Mutating a minibinder against a RES domain-containing protein

The target was a RES domain-containing protein from Gammaproteobacteria: MLYAVEFLTNPRLRDEVGNIRLVPPEERIYGNGASWSMAAFTHLPVDGRGGCFNRDFGIYYCAADKVVAIAESSFHRARFLRESRIDRTTQEMRVIRAQLGPVILHDVRHLDGDAIYDPNDYREGQQLGYGLRDAKSYGVRYRSVRAKGECYGVMRPKALSDAIHWHYLRYHYDQGMIVEVESLDGSGRG

The starting design was a 64-residue minibinder: MTREEARRRVEEFFDSGGDYSREEREAVLADAIRASGVQTNINPAELSDDDIRAYLRLYLWLLR

The two are predicted to dock like this:
């Protein structure tokens, strides 16, 4: 089971409508929970910088350990808020739990010191991402640079199944960083 | 095979104008994967010719 943490879209941000045409028909998934998985592939990255391995195509970023998923999303959420010149706010986040199928990934965890792991410069990781996309890879397994643990960048929706909304978190942002993570749903399955 | 040797073989593949047999293409990719340190279950024999070529471009970059 893999965990992703995403920002809740409020009504004033609905302008970023998903585009199903970004996903070829043969790659689309359907059924219960598919919308949670598909969102990463039907929306372009909001931050012009992109993700660790992508810029203008979708990747579903996730981790087996929720702590790693929270650390990764905290960093990226804080960076977005800082670049938007926001001083203090809260951000409601959604934890998605999904199943990863028996697919072939590219495991780069042993590439210690490689520039793909630069915590602030994604250009080398994005070159890897484009190469994997061109080769129709299901994705990459890599080491988190934000916490002790591993991450996954899933590049094809068909690798994911049984996605559910697991629970909500509230991130407390102050002066450039997430300073507190609050669980909003204490009765959820943990 | 050394990382430098594997990279040179990929460079030679792209410089050759494409006169490699299917078996030779598979071998170049297999050696490049091994030399790169990337762990994967990819079987070059199961890839299309276009996918082998796409992976060779990736591994040329990875072996930089």
């Amino acid at each position: 089971m893999l965990y992703a943490v995403e920002f809740l879209t409020n009504p004033r941000l609905r302008d970023e409508v998903g585009n199903i045409r970004l996903v070829p028909p043969e790659e689309r998934i359907y059924g219960n929970g598919a919308s949670w998985s598909m969102a990463a592939f039907t929306h372009l990255p909001v931050d012009g910088r992109g993700g660790c391995f992508n810029r203008d195509f979708g990747i579903y970023y996730c981790a087996a350990d929720k702590v790693v998923a929270i650390a990764e999303s905290s960093f990226h959420r804080a960076r977005f808020l800082r670049e938007s010149r926001i001083d203090r706010t809260t951000q409601e986040m959604r934890v998605i739990r999904a199943q990863l199928g028996p697919v072939i990934l590219h495991d780069v965890r042993h590439l210690d010191g490689d520039a793909i792991y630069d915590p602030n410069d994604y250009r080398e990781g994005q070159q890897l991402g484009y190469g994997l996309r061109d080769a129709k890879s299901y994705g990459v397994r890599y080491r988190s640079v934000r916490a002790k643990g591993e991450c996954y960048g899933v590049m094809r929706p068909k690798a994911l199944s049984d996605a559910i909304h697991w629970h909500y978190l509230r991130y407390h942002y102050d002066q450039g960083m997430i300073v507190e993570v609050e669980s909003l749903d204490g009765s959820g399955r943990g | 095979m050394t990382r430098e040797e594997a990279r040179r073989r990929v460079e030679e593949f792209f410089d050759s104008g494409g006169d490699y047999s299917r078996e030779e293409r598979e071998a170049v990719l297999a050696d490049a994967i091994r030399a790169s340190g990337v762990q994967t279950n990819i079987n070059p024999a199961e890839l299309s010719d276009d996918d082998i070529r796409a992976y060779l471009r990736l591994y040329l970059w990875l072996l930089r």

The site comprised a target loop region around I104 to D114 and a helical face running from E124 to A135. The binder laid its loop residues 38 to 42 along the former and its third helix against the latter, ending in R64. All structures, gains, losses and ties here were computed, not measured. Each step mutated the best design so far, the parent. Mutations always refer to the binder.

1. Where Q39->E, Y59->H and R64->H were made, predicted affinity slipped. No reliable pose emerged. In the parent, Q39 had lain against target D107 and H110, Y59 had grazed H106, and R64 had formed salt bridges with D114 and E124. Adding an acid near D107 and removing the arginine's charge could both have hurt, but their effects were not separated.

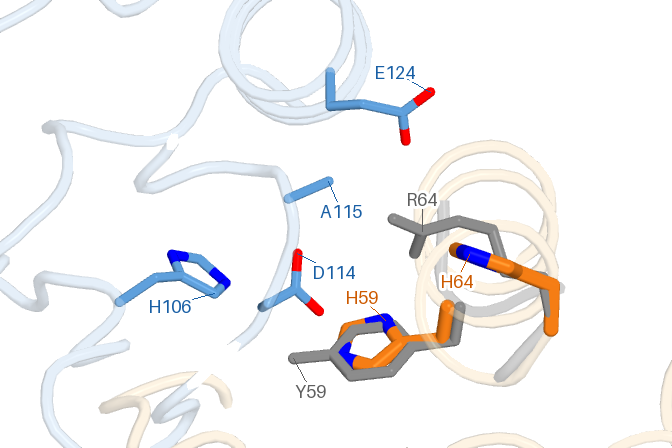
R64->H and Y59->H overlaid on the parent's pose near target H106, D114 and E124, with old side chains gray, new ones orange and target residues blue. These views use one predicted model apiece and draw its polar contacts as dashes; some don't hold up in repeat predictions, and the text doesn't count them.

2. Once Q39->M, L58->K and R64->M were introduced, the modelled interaction weakened. The variant could not be placed with confidence. L58 had rested on target L128, G131 and L132, a nonpolar surface ill suited to lysine, and methionine could not replace the salt bridges of R64. Either might explain the loss.

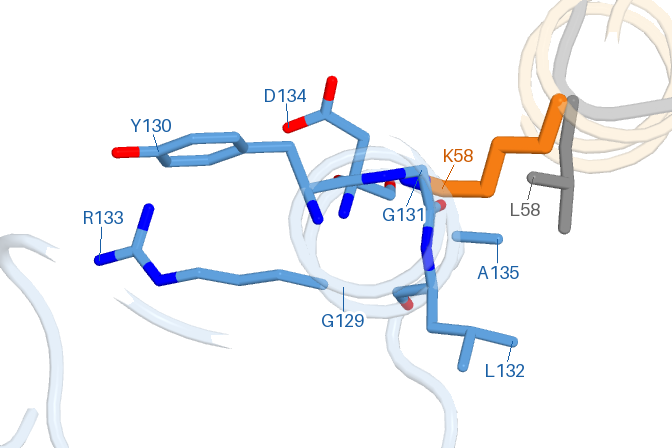
L58->K overlaid on the parent's pose, by target G131, L132 and A135.

3. Following I42->L, the binder was predicted to bind far more tightly. In this binder loop, isoleucine had touched target H106, whereas leucine packed against I104. Binder L62 also gained contact with target L128. Moving the side-chain branch away from the backbone may have let the loop and helix settle better. This became the parent.

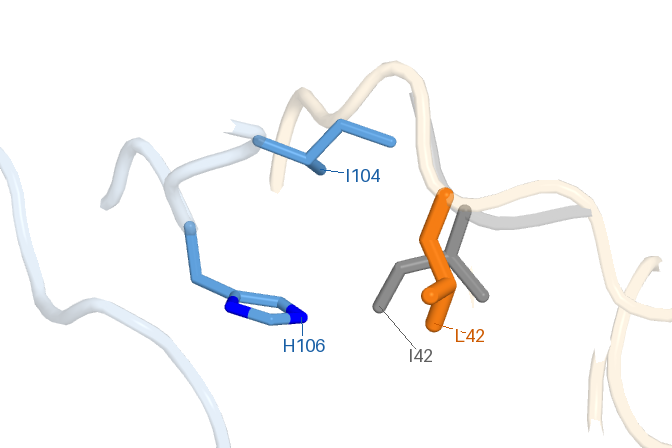
I42->L beside target I104 and H106.

4. With T40->N, N41->A and W61->Q, what we saw was much looser predicted binding. There was no dependable pose. T40 had hydrogen-bonded to the backbone of target L105 and touched H106, N41 had lain on I104, and W61 had covered E124, Q127 and L128. The loop and helix contacts were altered together, so no single mutation could be blamed.

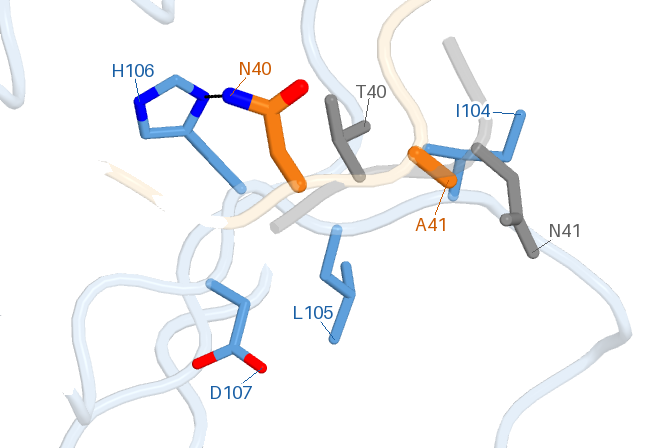
T40->N and N41->A along target I104 to D107.

5. Where V38->F was made, computed affinity fell steeply. The model no longer settled on a trustworthy pose. Valine had sat against target H106 at the start of the binding loop, and a phenyl ring was probably too bulky for that spot.

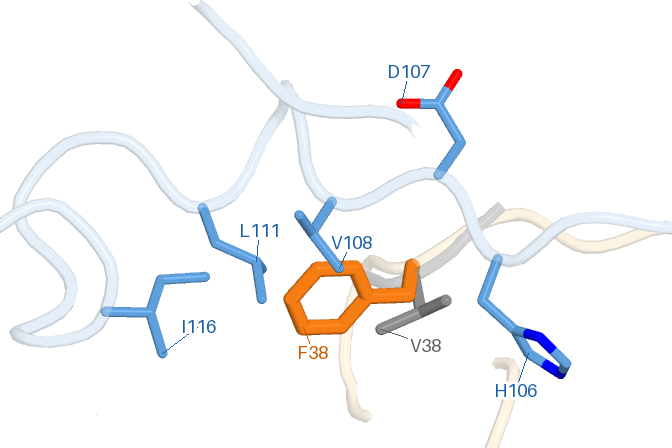
V38->F overlaid on the parent's pose, near target H106, V108 and L111.

6. Once Q39->R, A54->P and L62->I were introduced, the modelled interaction strengthened. R39 kept the backbone-to-backbone hydrogen bond with target D107 and the contact with H110, and now also packed against D107, though it came close to the like charge of R109. In the third helix, P54 still met target A135 and I62 still met L128. These modest changes did not clearly explain the gain, and all three mutations were carried forward.

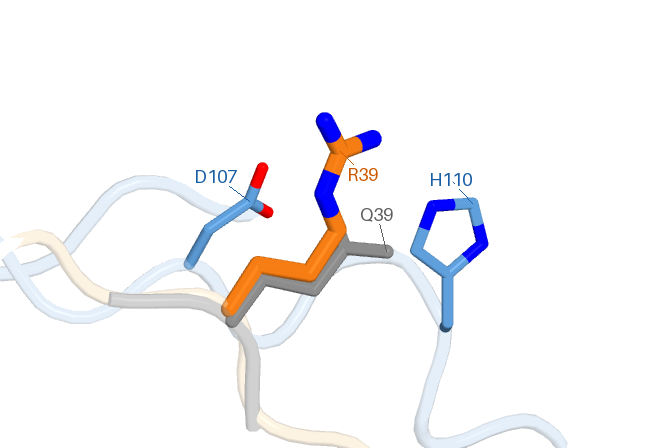
Q39->R beside target D107 and H110.

7. Following Y55->H and R64->E, the binder was expected to bind far less tightly. H55 retained target A135 but lost H106, as did binder T40. E64 found no stable partner, as one might expect of an acid facing target D114 and E124. A new salt bridge from binder D51 to target K136 did not make up the difference.

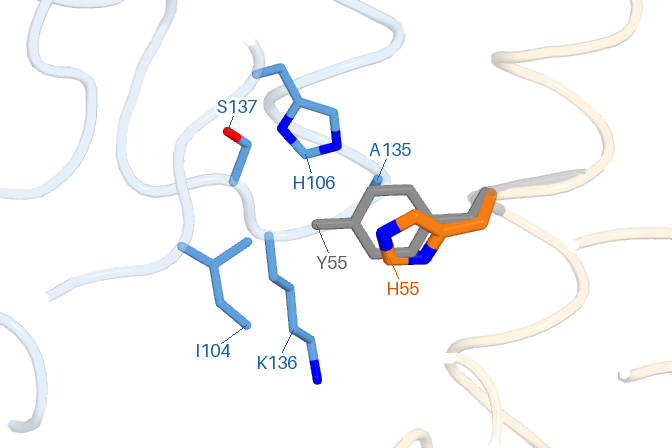
Y55->H near target H106, A135 and K136.

8. With R64->N, what we saw was much looser predicted binding. The salt bridges to target D114 and E124 disappeared, and the short, neutral asparagine made no lasting contact. This lone mutation suggested that the arginine's charge and reach mattered, and that losing them had contributed to steps 1, 2 and 7.

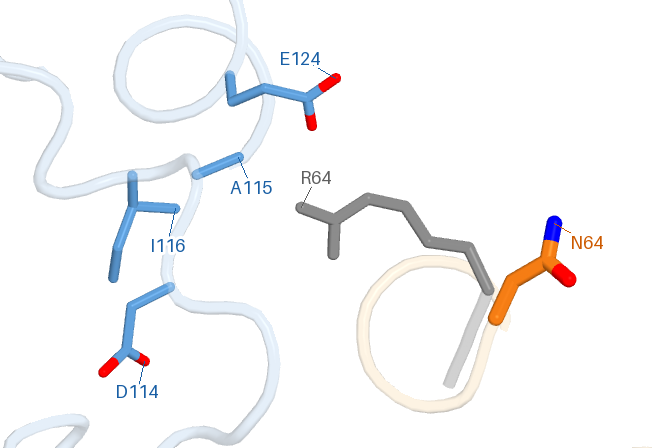
R64->N facing target D114 and E124.

9. Where R39->K and L58->N were made, predicted affinity dropped sharply. No convincing pose remained. Lysine preserved the charge of R39 near target D107 and H110, whereas asparagine put a polar amide where leucine had covered G131 and L132. The latter seemed the likelier cause, though it was not isolated.

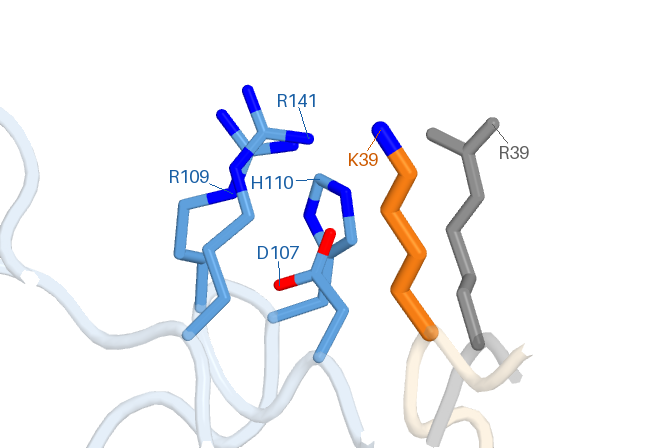
R39->K overlaid on the parent's pose, near target D107, R109 and H110.

10. Once L42->M and L58->I were introduced, the modelled interaction persisted essentially unaltered. M42 kept target I104 and also reached H106, while I58 covered G131 and L132 as leucine had. Both positions apparently tolerated these similarly sized hydrophobic replacements, at least together. The parent was retained.

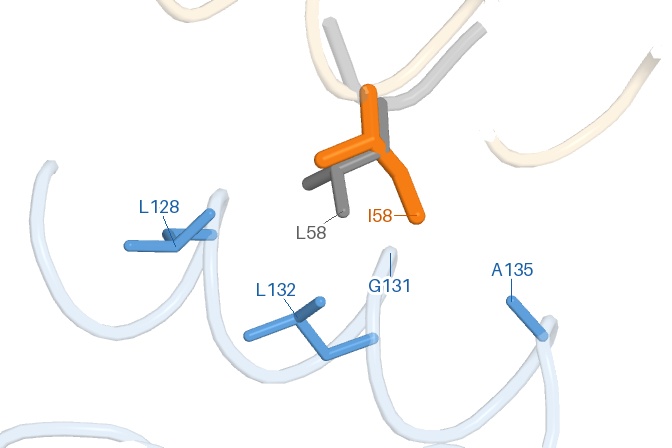
L58->I against target G131 and L132.

11. Following N41->V and R64->E, the binder was predicted to bind much less tightly. Its placement became uncertain. In this parent, N41 had hydrogen-bonded to the backbone of target V103 and L105, which a valine side chain cannot do. E64 again reversed the charge facing D114 and E124, so the cost of the valine itself remained unknown.

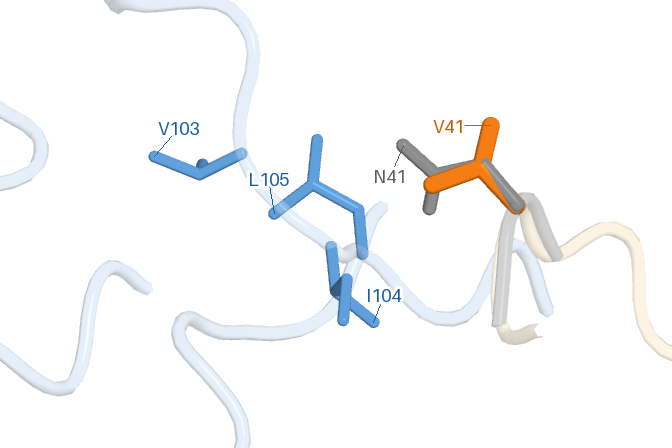
N41->V overlaid on the parent's pose, along target V103, I104 and L105.

12. With R39->K and P54->I, what we saw was looser predicted binding. K39 held on to target D107, backbone hydrogen bond included, but lost H110 and no longer approached R109. I54 touched A135 just as proline had. The lost H110 contact or a change in the helix at 54 might have been responsible.

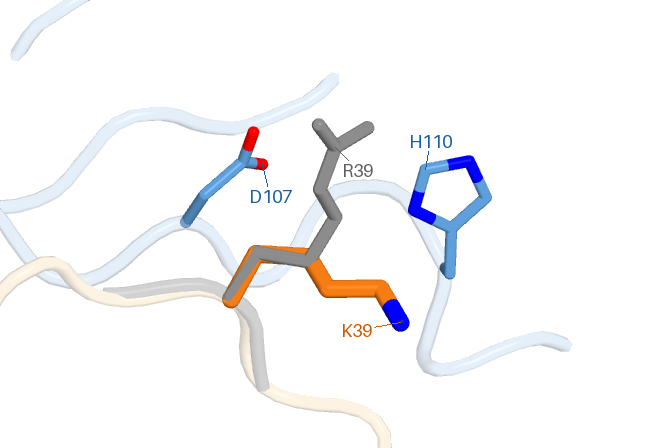
R39->K beside target D107 and H110.

13. Where V38->R was made, computed affinity fell a long way. The binder adopted a different pose, in which R38 paired with target E124 instead of packing on H106 and L111 as valine had. As with phenylalanine, a large side chain seemed not to fit the original spot, and the new salt bridge did not compensate.

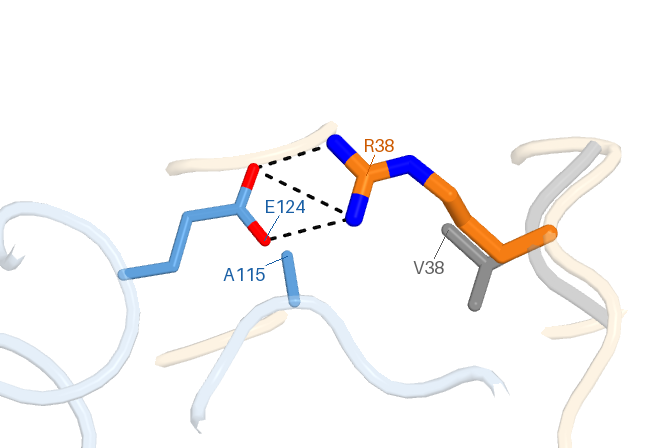
V38->R near target A115 and E124, with the parent overlaid on the new pose.

14. Once Y55->Q and Y59->F were introduced, the modelled interaction strengthened. Where tyrosine had simply packed on target H106 and A135, Q55 hydrogen-bonded to H106 and to the backbone of A135, while still packing on the latter. F59 kept its contact with H106. Binder L58 gained contact with H106 as T40 lost it, and R39 no longer lay close to target R109. The new hydrogen bonds offered a plausible explanation, but the two mutations were only tested together. Both passed into the new parent.

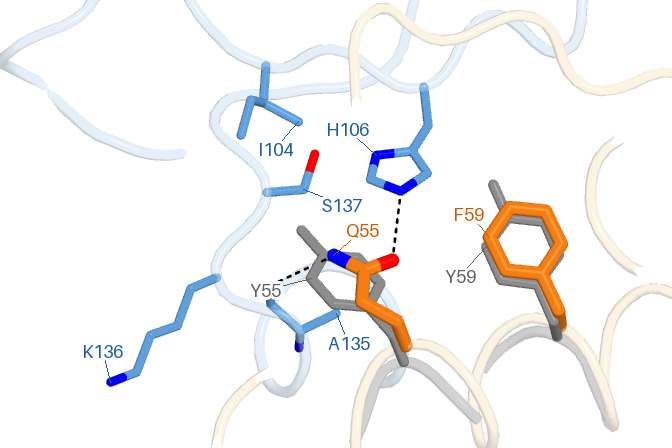
Y55->Q and Y59->F around target H106 and A135.

15. Following R39->V, the binder was expected to bind about as tightly as the parent. Valine gave up the packing and hydrogen bond with target H110 but kept both the packing and the backbone hydrogen bond with D107. Position 39 therefore seemed to work largely through its backbone, which made the lost H110 contact a less convincing explanation for step 12. R39 stayed.

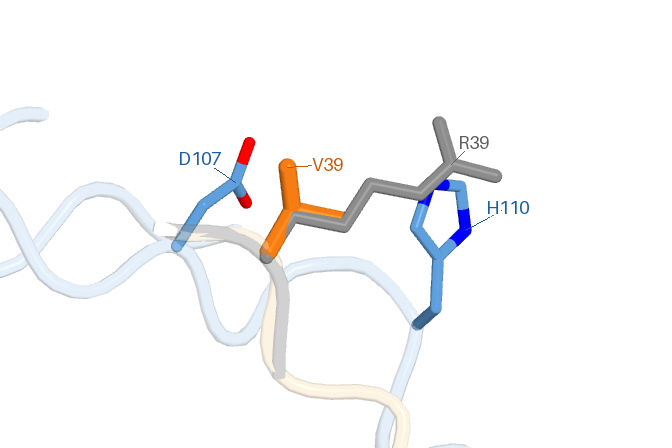
R39->V beside target D107 and H110.

16. With L58->P, what we saw was far looser predicted binding. No pose could be trusted. Leucine had spanned target H106, G131 and L132. Proline lacks that reach and, here in the third helix, may also have distorted the backbone.

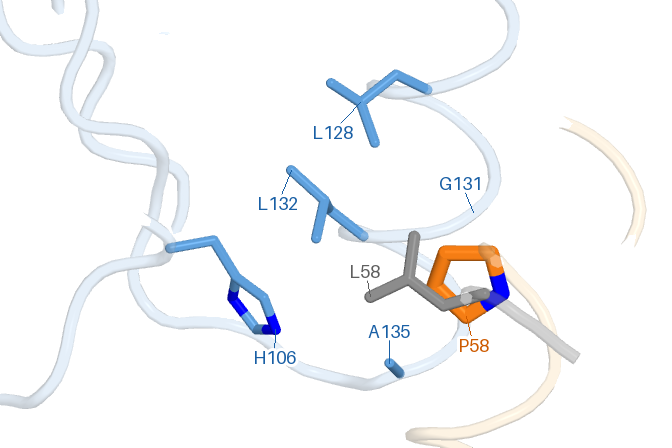
L58->P facing target H106, G131 and L132.

17. Where V38->I and L42->I were made, predicted affinity dropped steeply. I38 added target V108 to its contacts with H106 and L111, and I42 touched H106 as well as I104, yet binder N41 lost its hydrogen bond to the backbone of L105. The extra packing may have nudged the loop out of position. Since L42->I reversed the large gain of step 3, it could have accounted for much of the loss.

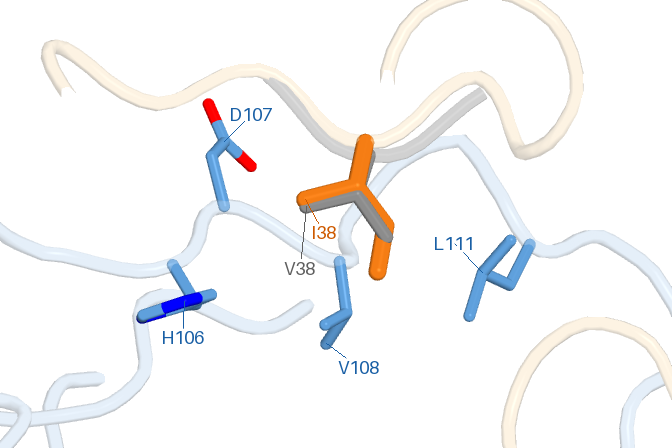
V38->I among target H106, V108 and L111.

18. Once L58->S was introduced, the modelled interaction weakened greatly. Again there was no reliable pose. Small, polar serine could not cover target H106, G131 and L132 as leucine had. Taken with the other variants at 58, this pointed to a need for hydrophobic bulk.

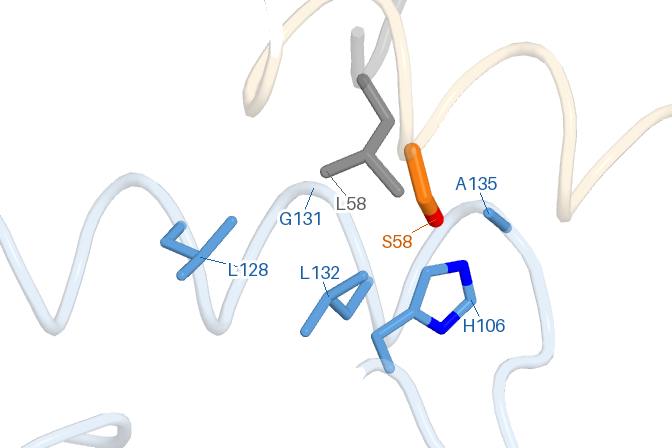
L58->S facing target H106, G131 and L132.

The best design came from step 14 and carried Q39->R, I42->L, A54->P, Y55->Q, Y59->F and L62->I. It had a confidently modelled interface and was predicted to bind far better than the start: MTREEARRRVEEFFDSGGDYSREEREAVLADAIRASGVRTNLNPAELSDDDIRPQLRLFLWILR

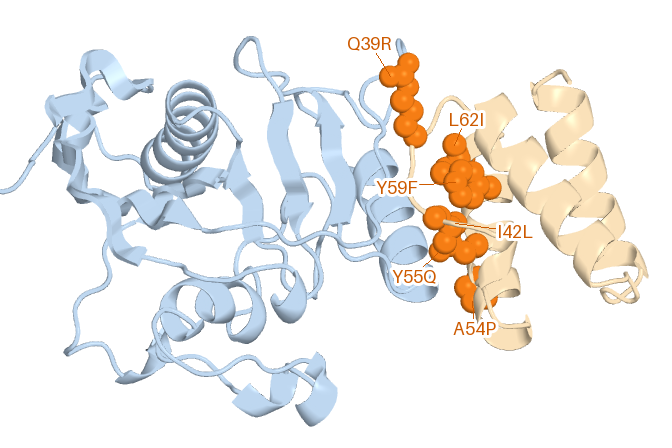
The final complex, with the target pale blue, the binder pale orange and side chains that differ from the start as orange spheres.

Against this target, the predictions favored a binder that gripped both the loop and the helical face. Along the target loop, they favored a compact valine at binder position 38 against H106 and L111, and leucine at 42 against I104, with methionine tolerated in one pairing. Position 39 supplied a backbone hydrogen bond to D107 and accepted valine as readily as arginine. T40 and N41 hydrogen-bonded to the target backbone at V103 and L105, though neither was tested alone.

From the binder's third helix, the predictions favored leucine or possibly isoleucine at 58 over target G131 and L132, and glutamine at 55 with phenylalanine at 59 around H106. P54 on A135, W61 across I116, E124, Q127 and L128, and I62 on L128 completed that surface, without their separate contributions being established. At the terminus, arginine at 64 was favored opposite D114 and E124. The changes to avoid were large side chains at 38, isoleucine at 42, polar residues or proline at 58, and loss of the positive charge at 64.